# Changing a nanobody, round by round, against a beta sandwich domain

The target is the alpha galactosidase C-terminal beta sandwich domain-containing protein from Paenibacillus antibioticophila, possibly one domain of the full protein.

Target sequence: MLVRVLADGDLAIGFFNLSDGQREISLQFWDLGLPYASGFSLSLKDCWTNEELGVYTERFAPTVPAHDCLVVRAKLVRR

Starting nanobody sequence: QVQLVESGGSLVQPGGSLRLSCAASGRTDSIRAVGWFRQAPGKEREFVAAITLDGGKTNYADSAKGRFTLSRDNTKNTVYLQMNSLKPDDTAVYYCAARNYPLLRFTEGSLAYWGQGTQVTVSS

Computed backbone of the complex, before any changes:
Amino acid sequence: MLVRVLADGDLAIGFFNLSDGQREISLQFWDLGLPYASGFSLSLKDCWTNEELGVYTERFAPTVPAHDCLVVRAKLVRR
Amino acid sequence: QVQLVESGGSLVQPGGSLRLSCAASGRTDSIRAVGWFRQAPGKEREFVAAITLDGGKTNYADSAKGRFTLSRDNTKNTVYLQMNSLKPDDTAVYYCAARNYPLLRFTEGSLAYWGQGTQVTVSS
Repeated sequence: MLVRVLADGDLAIGFFNLSDGQREISLQFWDLGLPYASGFSLSLKDCWTNEELGVYTERFAPTVPAHDCLVVRAKLVRR
Repeated sequence: QVQLVESGGSLVQPGGSLRLSCAASGRTDSIRAVGWFRQAPGKEREFVAAITLDGGKTNYADSAKGRFTLSRDNTKNTVYLQMNSLKPDDTAVYYCAARNYPLLRFTEGSLAYWGQGTQVTVSS
């Protein structure tokens, strides 16, 4: 899993599964410096299609297919 | 864990209609999107259509647009594929698949959960 801070303050987050089976890849927002007490959630959007994936608090744990990835743009939203 | 079972496949004449069902059981609260794929003899599995379970957004392959319609019944944890104006080229094993986030872009090769398939045969 890779995280990059973008120029506008959004995050680009890649969930990469290099194995031969599907995998759940968990991102805990605490690891981004965004624990529940921060007051922030993440609004996620697929980078390929711009499709909205919803607003998530504390964690996001997509199940990613074998040899595939999910790359999202995350916008911080105040609760 | 999630289990998916397809049903409704049969032999039908060209121009006919079928409704396929994808019934989910187990940890169905984790499902956010369901897609349909098909595989004809000697061909690779191809995407047909997908629906998000929250909000009901859909995506159809060009071969399905105008002829196939997705719907869902949240109370039965079931997604339906209504197939109209069937053609011999639609003959295939139809599979449903699910994932735990609401993205309509489904890629062949693996998804979180797959059914075993239901045979659709369109023959005069």

Every structure and outcome described here is computed by a structural model, not measured: each is a likely but unverified prediction.

## Round 1: T107R

What happens when Thr107, in the nanobody's third binding loop (CDR3), becomes arginine? Residues are counted straight along each chain, not by an antibody scheme.

Prediction: T107R is superior to the starting design by the score, so it becomes the incumbent, the best design so far. Thr107 hydrogen-bonds to the target's Asp68, a strand residue. Arg107 keeps that partner but meets it with a salt bridge. The likely reason is charge: arginine is positive and aspartate negative, while threonine is only polar.

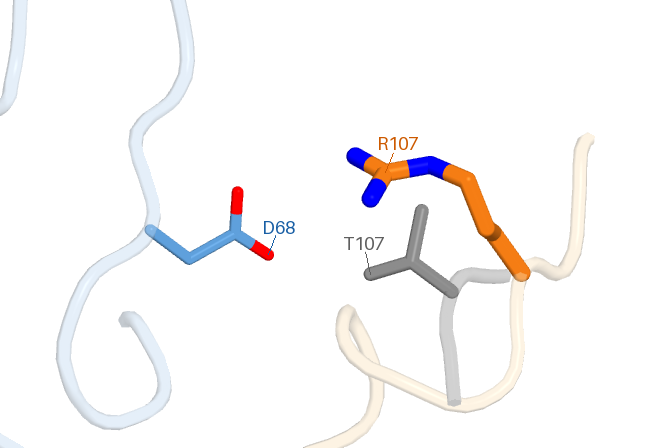
Close-up of T107R, with the old side chain in gray, the new one in orange and the target's Asp68 in blue. Only one of the repeated predictions is pictured each time, with dashes for its possible hydrogen bonds; only those that persist from model to model count as bonds in the text.

## Round 2: L104S

Leu104 is also in CDR3. Does a small, polar serine serve better there?

Prediction: L104S is inferior by the score, and the incumbent stays. In the incumbent, Leu104 lies against the target's Glu51, a loop residue, and its backbone hydrogen-bonds to the same residue. With serine, the model doesn't settle on a dependable placement, so the new contacts can't be read. Serine has much less bulk than leucine, and losing that bulk may hurt in this version of the loop.

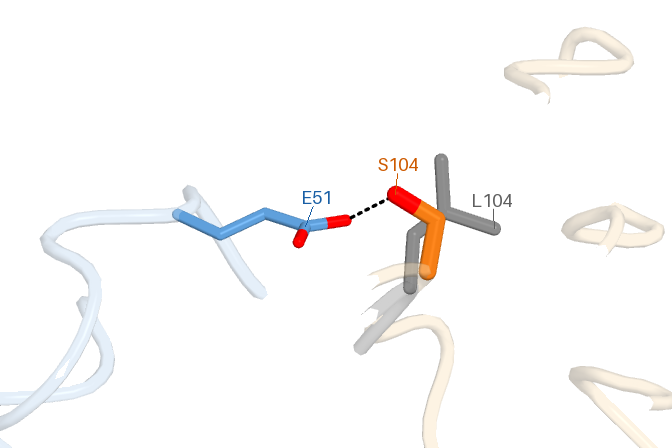
Close-up of L104S, with the target's Glu51.

## Round 3: S110W

Ser110 sits further along CDR3. What does the largest aromatic side chain, tryptophan, do in its place?

Prediction: S110W is far inferior by the score, and the incumbent is unchanged. Ser110 has only marginal contact with the target's Pro65 and Asp68, so little is given up by removing it. The variant's pose is too uncertain to show what Trp110 touches. Size is the plain suspect: tryptophan is far bulkier than serine, and this loop, as it stands, may not make room for it.

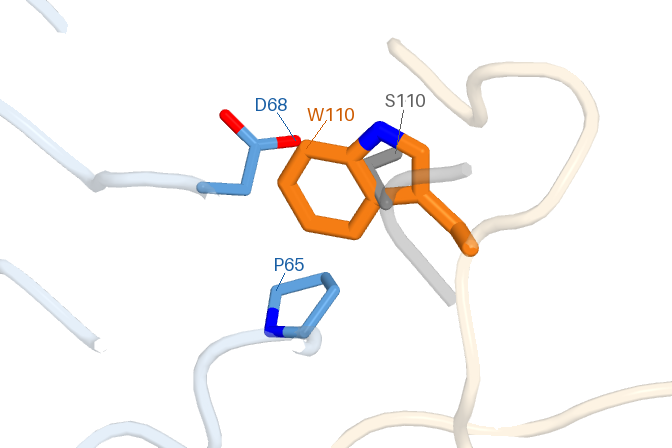
Close-up of S110W, with the target's Pro65 and Asp68.

## Round 4: P102T

Can threonine replace Pro102, near the start of the CDR3 stretch that faces the target?

Prediction: by the score, P102T falls far below the incumbent, which stays in place. Pro102 rests against Leu53, a greasy strand residue of the target. No reliable pose emerges for the threonine version, so whether Thr102 still reaches Leu53 is unknown. Threonine is more polar than proline, which may suit a greasy neighbor less well here, but the contacts alone don't account for so large a drop.

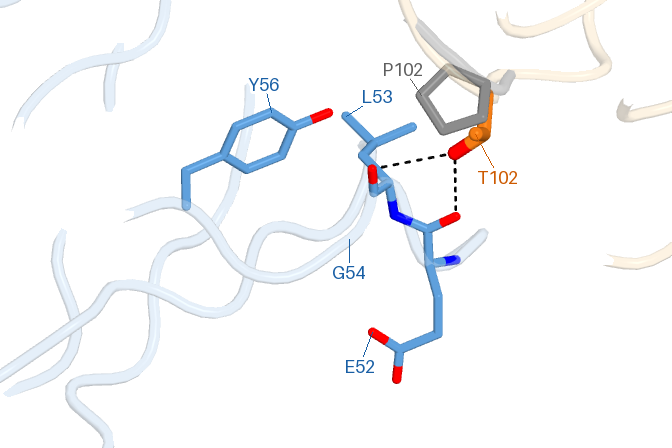
Close-up of P102T, with the target's Glu52, Leu53, Gly54 and Tyr56.

## Round 5: R105L

Arg105 is a charged residue in the middle of CDR3. What if it becomes leucine, which is greasy and uncharged?

Prediction: R105L is far inferior by the score, and the incumbent holds. Arg105 lies against the target's Thr49 in the incumbent's model, and in the starting design it also forms a salt bridge with the target's Asp46. The leucine variant has no trustworthy pose to compare. Still, leucine can't offer a positive charge to Asp46, and that is a reasonable inference for the loss.

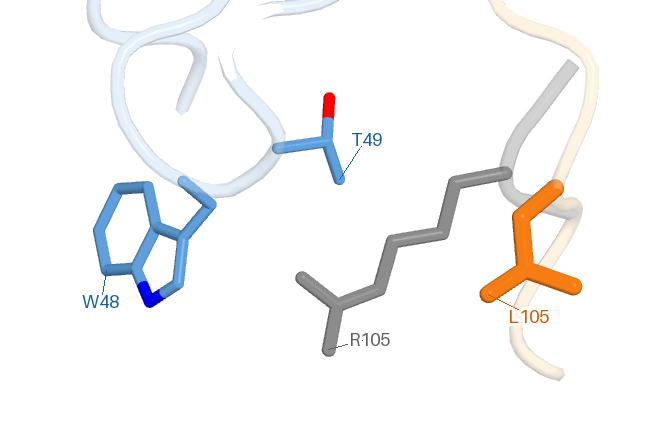
Close-up of R105L, laid onto the earlier design's pose, with the target's Trp48 and Thr49.

## Round 6: L103Y

Leu103 is a greasy CDR3 residue. Does tyrosine, larger and aromatic, improve on it?

Prediction: no; L103Y is far inferior by the score, and the incumbent remains. Leu103 nestles among three target residues: Asp46 and Leu53 in strands, and Glu51 in a loop. The model can't place the tyrosine variant with confidence. Tyrosine is bigger than leucine and carries a polar hydroxyl, so a poor fit in this spot is a fair guess.

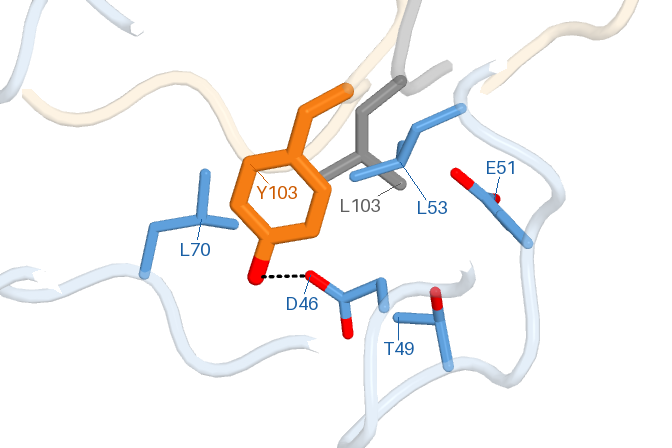
Close-up of L103Y, with the target's Asp46, Thr49, Glu51, Leu53 and Leu70.

## Round 7: L103I

What about isoleucine at the same position, a side chain with the same atoms as leucine but a different branching?

Prediction: L103I is inferior by the score, though its deficit is smaller than tyrosine's, and the incumbent carries on. The contacts at stake are again those of Leu103 with the target's Asp46, Glu51 and Leu53, and again the variant lacks a dependable pose. Since isoleucine matches leucine in size and greasiness, the result hints that side-chain shape matters here as well.

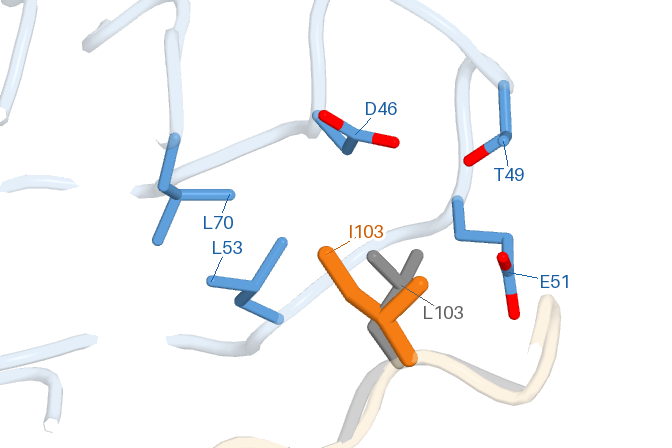
Close-up of L103I, with the target's Asp46, Thr49, Glu51, Leu53 and Leu70.

## Round 8: A112V

Ala112 lies near the end of CDR3. Is there anything to gain from the slightly larger valine?

Prediction: A112V is level with the incumbent by the score, so it isn't adopted. Ala112 touches the target's Thr63, a loop residue. Val112 keeps that contact and reaches Gln22 and Pro65, two more loop residues. The extra reach fits valine's greater size, yet it brings no visible benefit, a reminder that more contacts don't guarantee a better prediction.

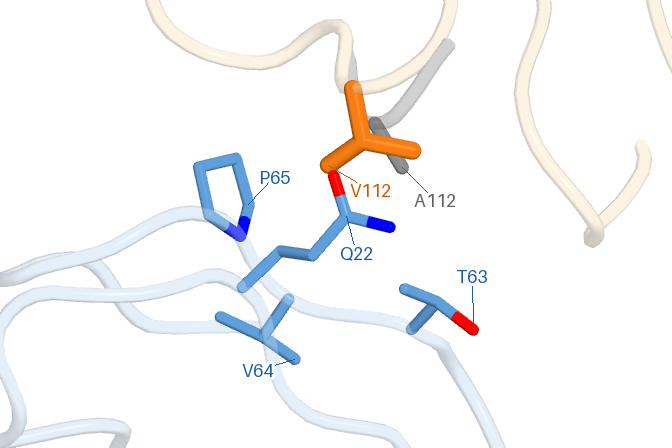
Close-up of A112V, with the target's Gln22, Thr63, Val64 and Pro65.

## Round 9: L104S/S110W/L111F

Three CDR3 changes arrive together: serine for Leu104, tryptophan for Ser110 and phenylalanine for Leu111. How does the combination fare?

Prediction: L104S/S110W/L111F is superior by the score and becomes the new incumbent, although the first two changes each lose on their own. The whole pose shifts. Ser104 keeps the backbone hydrogen bond to the target's Glu51 and adds one from its side chain. Trp110 now lies against Val64, Pro65, Asp68 and Leu70, where Ser110 has only slight contact. Phe111 makes a backbone hydrogen bond to Gln22, where Leu111 merely grazes Pro65.

Elsewhere, Tyr101 and Arg105 gain hydrogen bonds to the target's backbone at Thr63 and Cys69, and Arg105 pairs with Asp46. Asn100 loses its contacts with Pro62 and Thr63. Trp110's broad greasy surface plausibly helps, but this round can't divide the credit among the three changes.

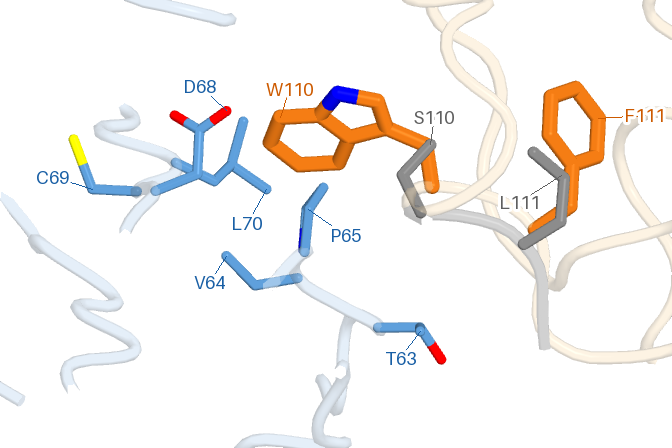
Close-up of S110W and L111F from the triple change, with the old binder laid onto the new pose and the target's Thr63, Val64, Pro65, Asp68, Cys69 and Leu70.

## Round 10: R105A

With the loop in its new pose, what does trimming Arg105 to alanine do?

Prediction: R105A is inferior by the score, and the incumbent is kept. Arg105 has a salt bridge with the target's Asp46 and a side-chain hydrogen bond to the backbone of Cys69. Ala105 has no lasting contact with the target at all. Leu103 also loses its contact with Glu51, and Trp110 its contact with Val64. The simplest inference is that alanine, small and uncharged, can't replace what arginine supplies.

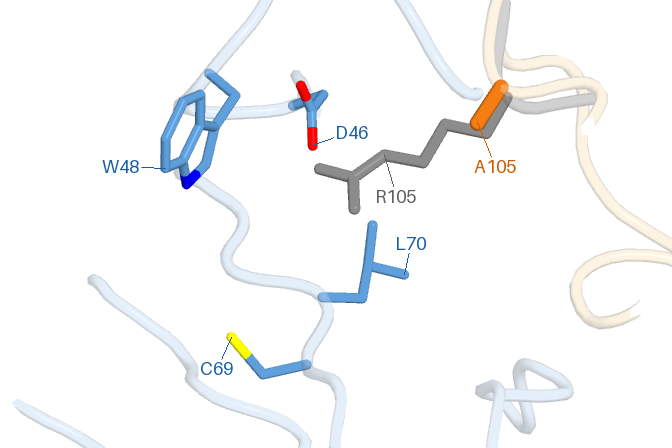
Close-up of R105A, with the target's Asp46, Trp48, Cys69 and Leu70.

## Round 11: G109A

Gly109 has no side chain beyond a hydrogen. Does adding a single methyl group, as alanine, matter?

Prediction: the score finds no real difference between G109A and the incumbent, which stays. The backbone hydrogen bond from position 109 to the target's Gln22 is present in both. Ala109 also touches Pro65, a small greasy contact that glycine doesn't make. So the methyl group appears to be tolerated, without earning anything that the prediction registers.

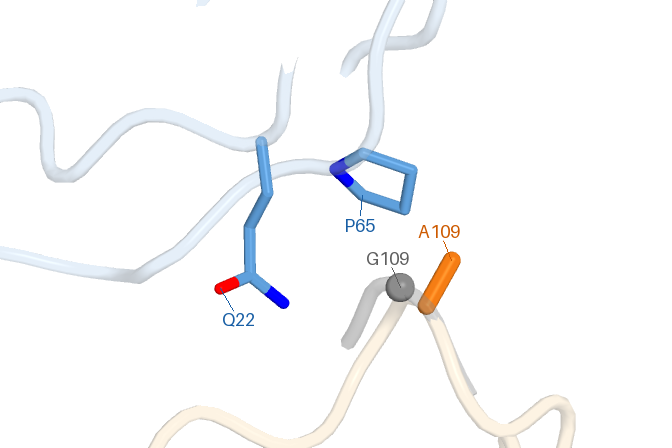
Close-up of G109A, with the target's Gln22 and Pro65.

## Round 12: R107V

Arg107 came in with the first round. What if it gives way to valine, which is greasy and uncharged?

Prediction: R107V scores about the same as the incumbent, and isn't carried forward. Arg107 touches the target's Pro65 and forms a salt bridge with Asp68; Val107 has no steady contact with the target. Arg105's hydrogen bond to Cys69 and Trp110's contact with Val64 disappear too. That so much can go at no clear cost suggests that this charge pair counts for less now than it seemed to in the original loop.

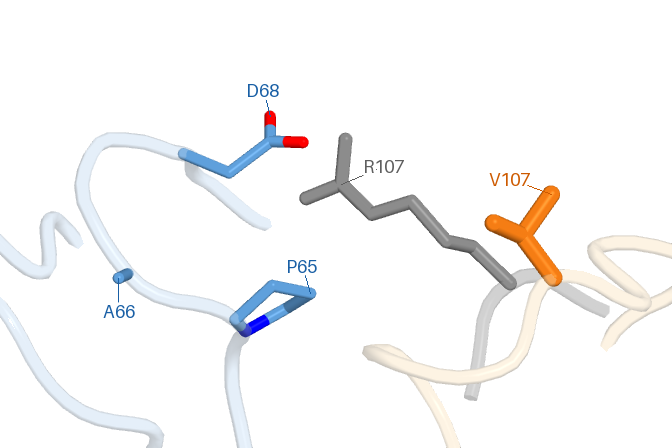
Close-up of R107V, with the target's Pro65, Ala66 and Asp68.

## Round 13: F111L

Phe111 is one of the three changes from round 9. What follows from returning it to leucine?

Prediction: F111L and the incumbent are practically tied by the score, so phenylalanine stays. Either residue makes the same backbone hydrogen bond to the target's Gln22, which doesn't depend on an aromatic ring. Arg105 loses its hydrogen bond to Cys69 in the variant. This round isolates position 111, and it suggests that phenylalanine adds little to the triple change.

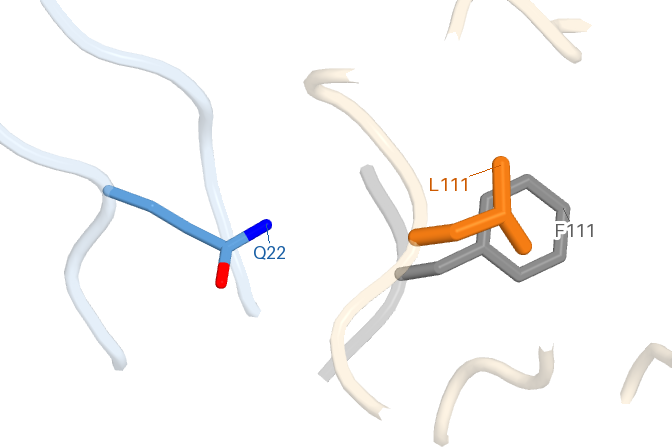
Close-up of F111L, with the target's Gln22.

## Round 14: A33V

Ala33 is in CDR1, a different loop from all the positions so far. What does the larger valine do there?

Prediction: A33V is superior by the score and joins the incumbent. Neither Ala33 nor Val33 has a steady contact with the target, so the interface doesn't explain the gain. Valine is bulkier and greasier than alanine, and it might act inside the nanobody, but nothing in the contacts confirms that.

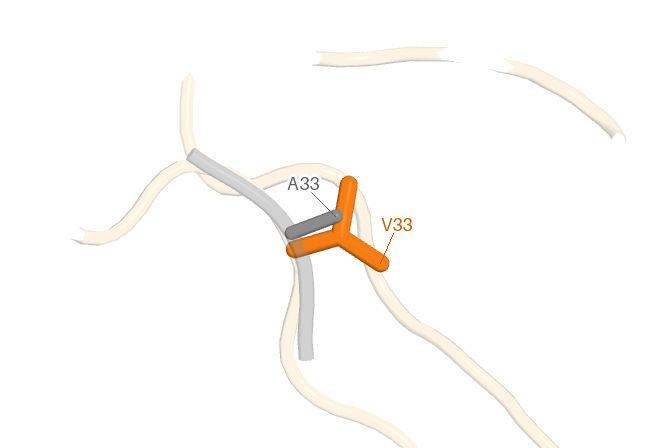
Close-up of A33V, with no target residue near enough to be drawn.

## Round 15: S104V

Ser104 also dates from round 9. Can valine, close in size but greasy, take its place?

Prediction: S104V is inferior by the score, and serine is retained. Both residues keep the backbone hydrogen bond to the target's Glu51. Ser104 adds a side-chain hydrogen bond to Glu51, while Val104 only rests against it. Polarity is the likely reason: glutamate is charged, and serine's hydroxyl can answer it in a way that valine's hydrocarbon can't.

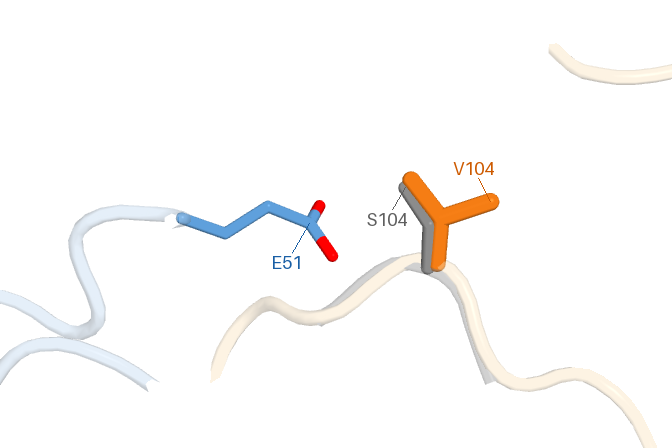
Close-up of S104V, with the target's Glu51.

## Round 16: W110S

Trp110 is the third of the round 9 changes. What if position 110 goes back to serine?

Prediction: W110S is inferior by the score, and the incumbent keeps its tryptophan. Trp110 covers the target's Val64, Pro65 and Leu70; Ser110 has just a faint contact with Pro65 and Asp68. The pose shifts as well. Asn100 regains contacts with Ala61, Pro62 and Thr63, while Tyr101 loses its contact with Leu53 and its hydrogen bond to Thr63, and Gly109 its bond to Gln22. The inference is that a large aromatic surface suits this greasy patch, at least with the present neighbors.

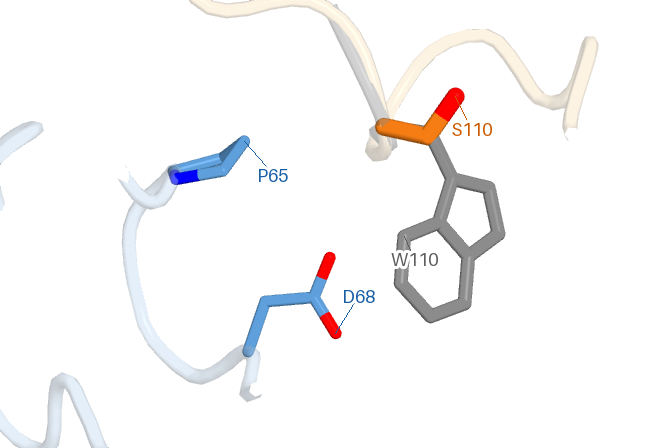
Close-up of W110S, with the old binder laid onto the new pose and the target's Pro65 and Asp68.

## Round 17: R105F

Does an aromatic side chain, phenylalanine, work in place of Arg105?

Prediction: R105F is far inferior by the score, so the arginine remains. The salt bridge with the target's Asp46 and the hydrogen bond to the backbone of Cys69 both vanish. Phe105 lies against Thr49 instead, and Tyr101 loses its contact with Leu53. As with leucine and alanine, the missing positive charge is the most direct explanation; phenylalanine's bulk doesn't make up for it.

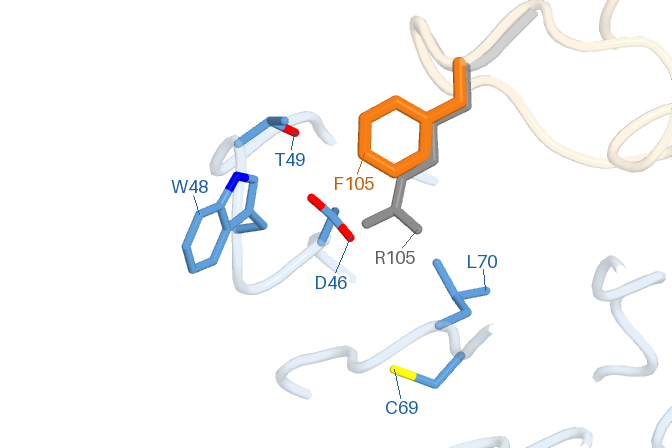
Close-up of R105F, with the target's Asp46, Trp48, Thr49, Cys69 and Leu70.

## Round 18: N100E

Asn100 is near the start of CDR3. What changes if it becomes glutamate, similar in shape but negatively charged?

Prediction: N100E is on a par with the incumbent by the score, and asparagine stays. Asn100 has only fleeting contact with the target's Tyr56 and Ala61, and Glu100 just brushes Tyr56. With no firm partner on either side of the swap, the added charge has little to act on, which fits the flat result.

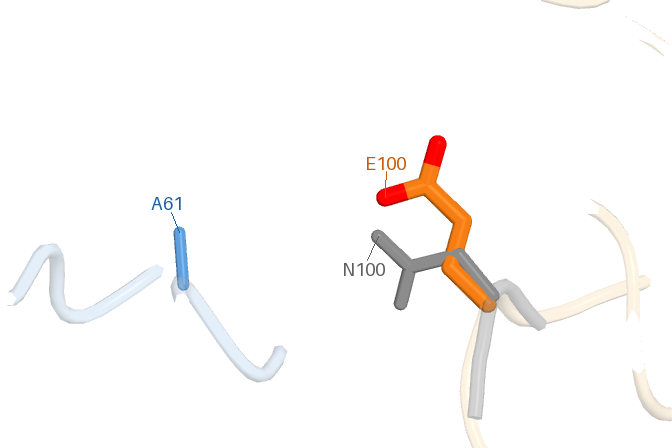
Close-up of N100E, with the target's Ala61.

## Round 19: P102T

Threonine for Pro102 was tried in round 4. What does the same change do now that the loop around it is different?

Prediction: this time P102T is superior by the score, and it enters the incumbent. Pro102 only rests against the target's Leu53. Thr102 keeps that contact and adds a hydrogen bond between the two backbones. Asn100 gains a backbone hydrogen bond to Tyr56, and Arg107 touches Pro65. In exchange, Tyr101 loses its contact with Leu70, and Gly109 and Phe111 lose their backbone bonds to Gln22.

The new bond to Leu53 may be what pays. Its setting evidently matters, though these rounds don't show which of the changes since round 4 makes the difference.

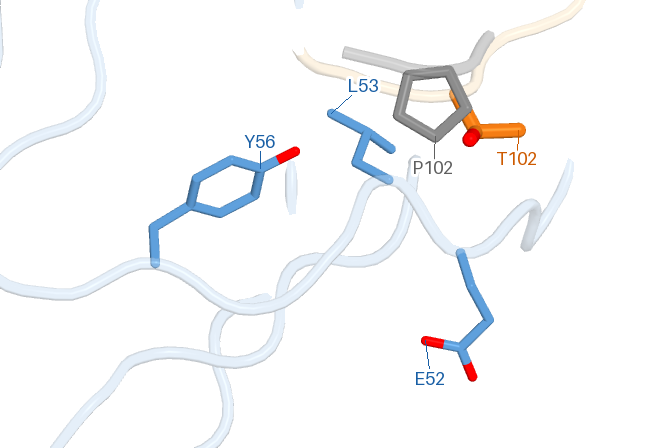
Close-up of P102T in the later design, with the target's Glu52, Leu53 and Tyr56.

## The final design

The last incumbent is the best design overall. It carries A33V/P102T/L104S/T107R/S110W/L111F, and it is far superior to the starting design by the score, with a confidently predicted interface.

Final nanobody sequence: QVQLVESGGSLVQPGGSLRLSCAASGRTDSIRVVGWFRQAPGKEREFVAAITLDGGKTNYADSAKGRFTLSRDNTKNTVYLQMNSLKPDDTAVYYCAARNYTLSRFREGWFAYWGQGTQVTVSS

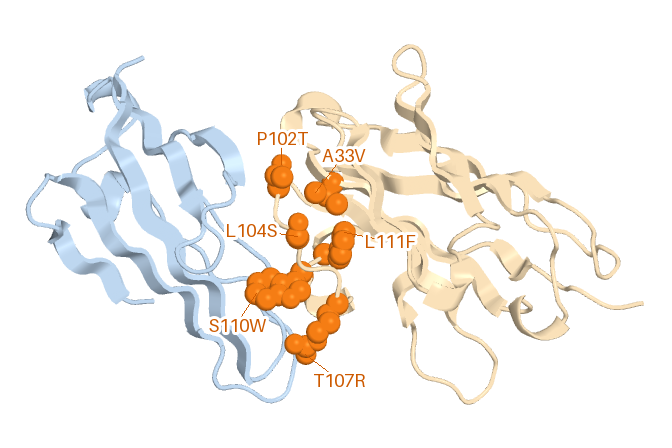
The whole final complex, with the target in pale blue, the binder in pale orange and the side chains that differ from the start as orange spheres.

## What this target wants from a binder

The predictions favor a CDR3 that matches the target's charges at a few points and covers its greasy patches in between. The clearest demand is at position 105, where arginine can pair with the target's Asp46 and hydrogen-bond to the backbone of Cys69. Leucine, alanine and phenylalanine all lose there, so an uncharged residue is best avoided.

Position 103 favors leucine, set against Asp46 and Glu51. Tyrosine and isoleucine are both inferior, which argues for care with shape as well as size, although neither variant has a pose that shows why.

Position 110 favors a large aromatic residue over Val64, Pro65, Asp68 and Leu70, and position 104 a small polar one that can hydrogen-bond to Glu51. Both preferences depend on context: tryptophan and serine each lose when introduced alone, and win only together, in a trio with phenylalanine at 111. That phenylalanine itself seems dispensable.

Position 102 carries the same warning. Threonine beside Leu53 loses in the early loop and wins in the later one, so a change that fails once may deserve another try after its neighbors have changed.

Other positions look forgiving. Arginine at 107 helps at first, facing Asp68, but valine later does about as well. Small changes at 100, 109 and 112 make no clear difference, even where they add contacts. Valine at 33 is favored for reasons the interface doesn't reveal. For a new binder to this site, the predictions favor securing the arginine and leucine first, then adjusting the aromatic and polar positions together rather than one by one.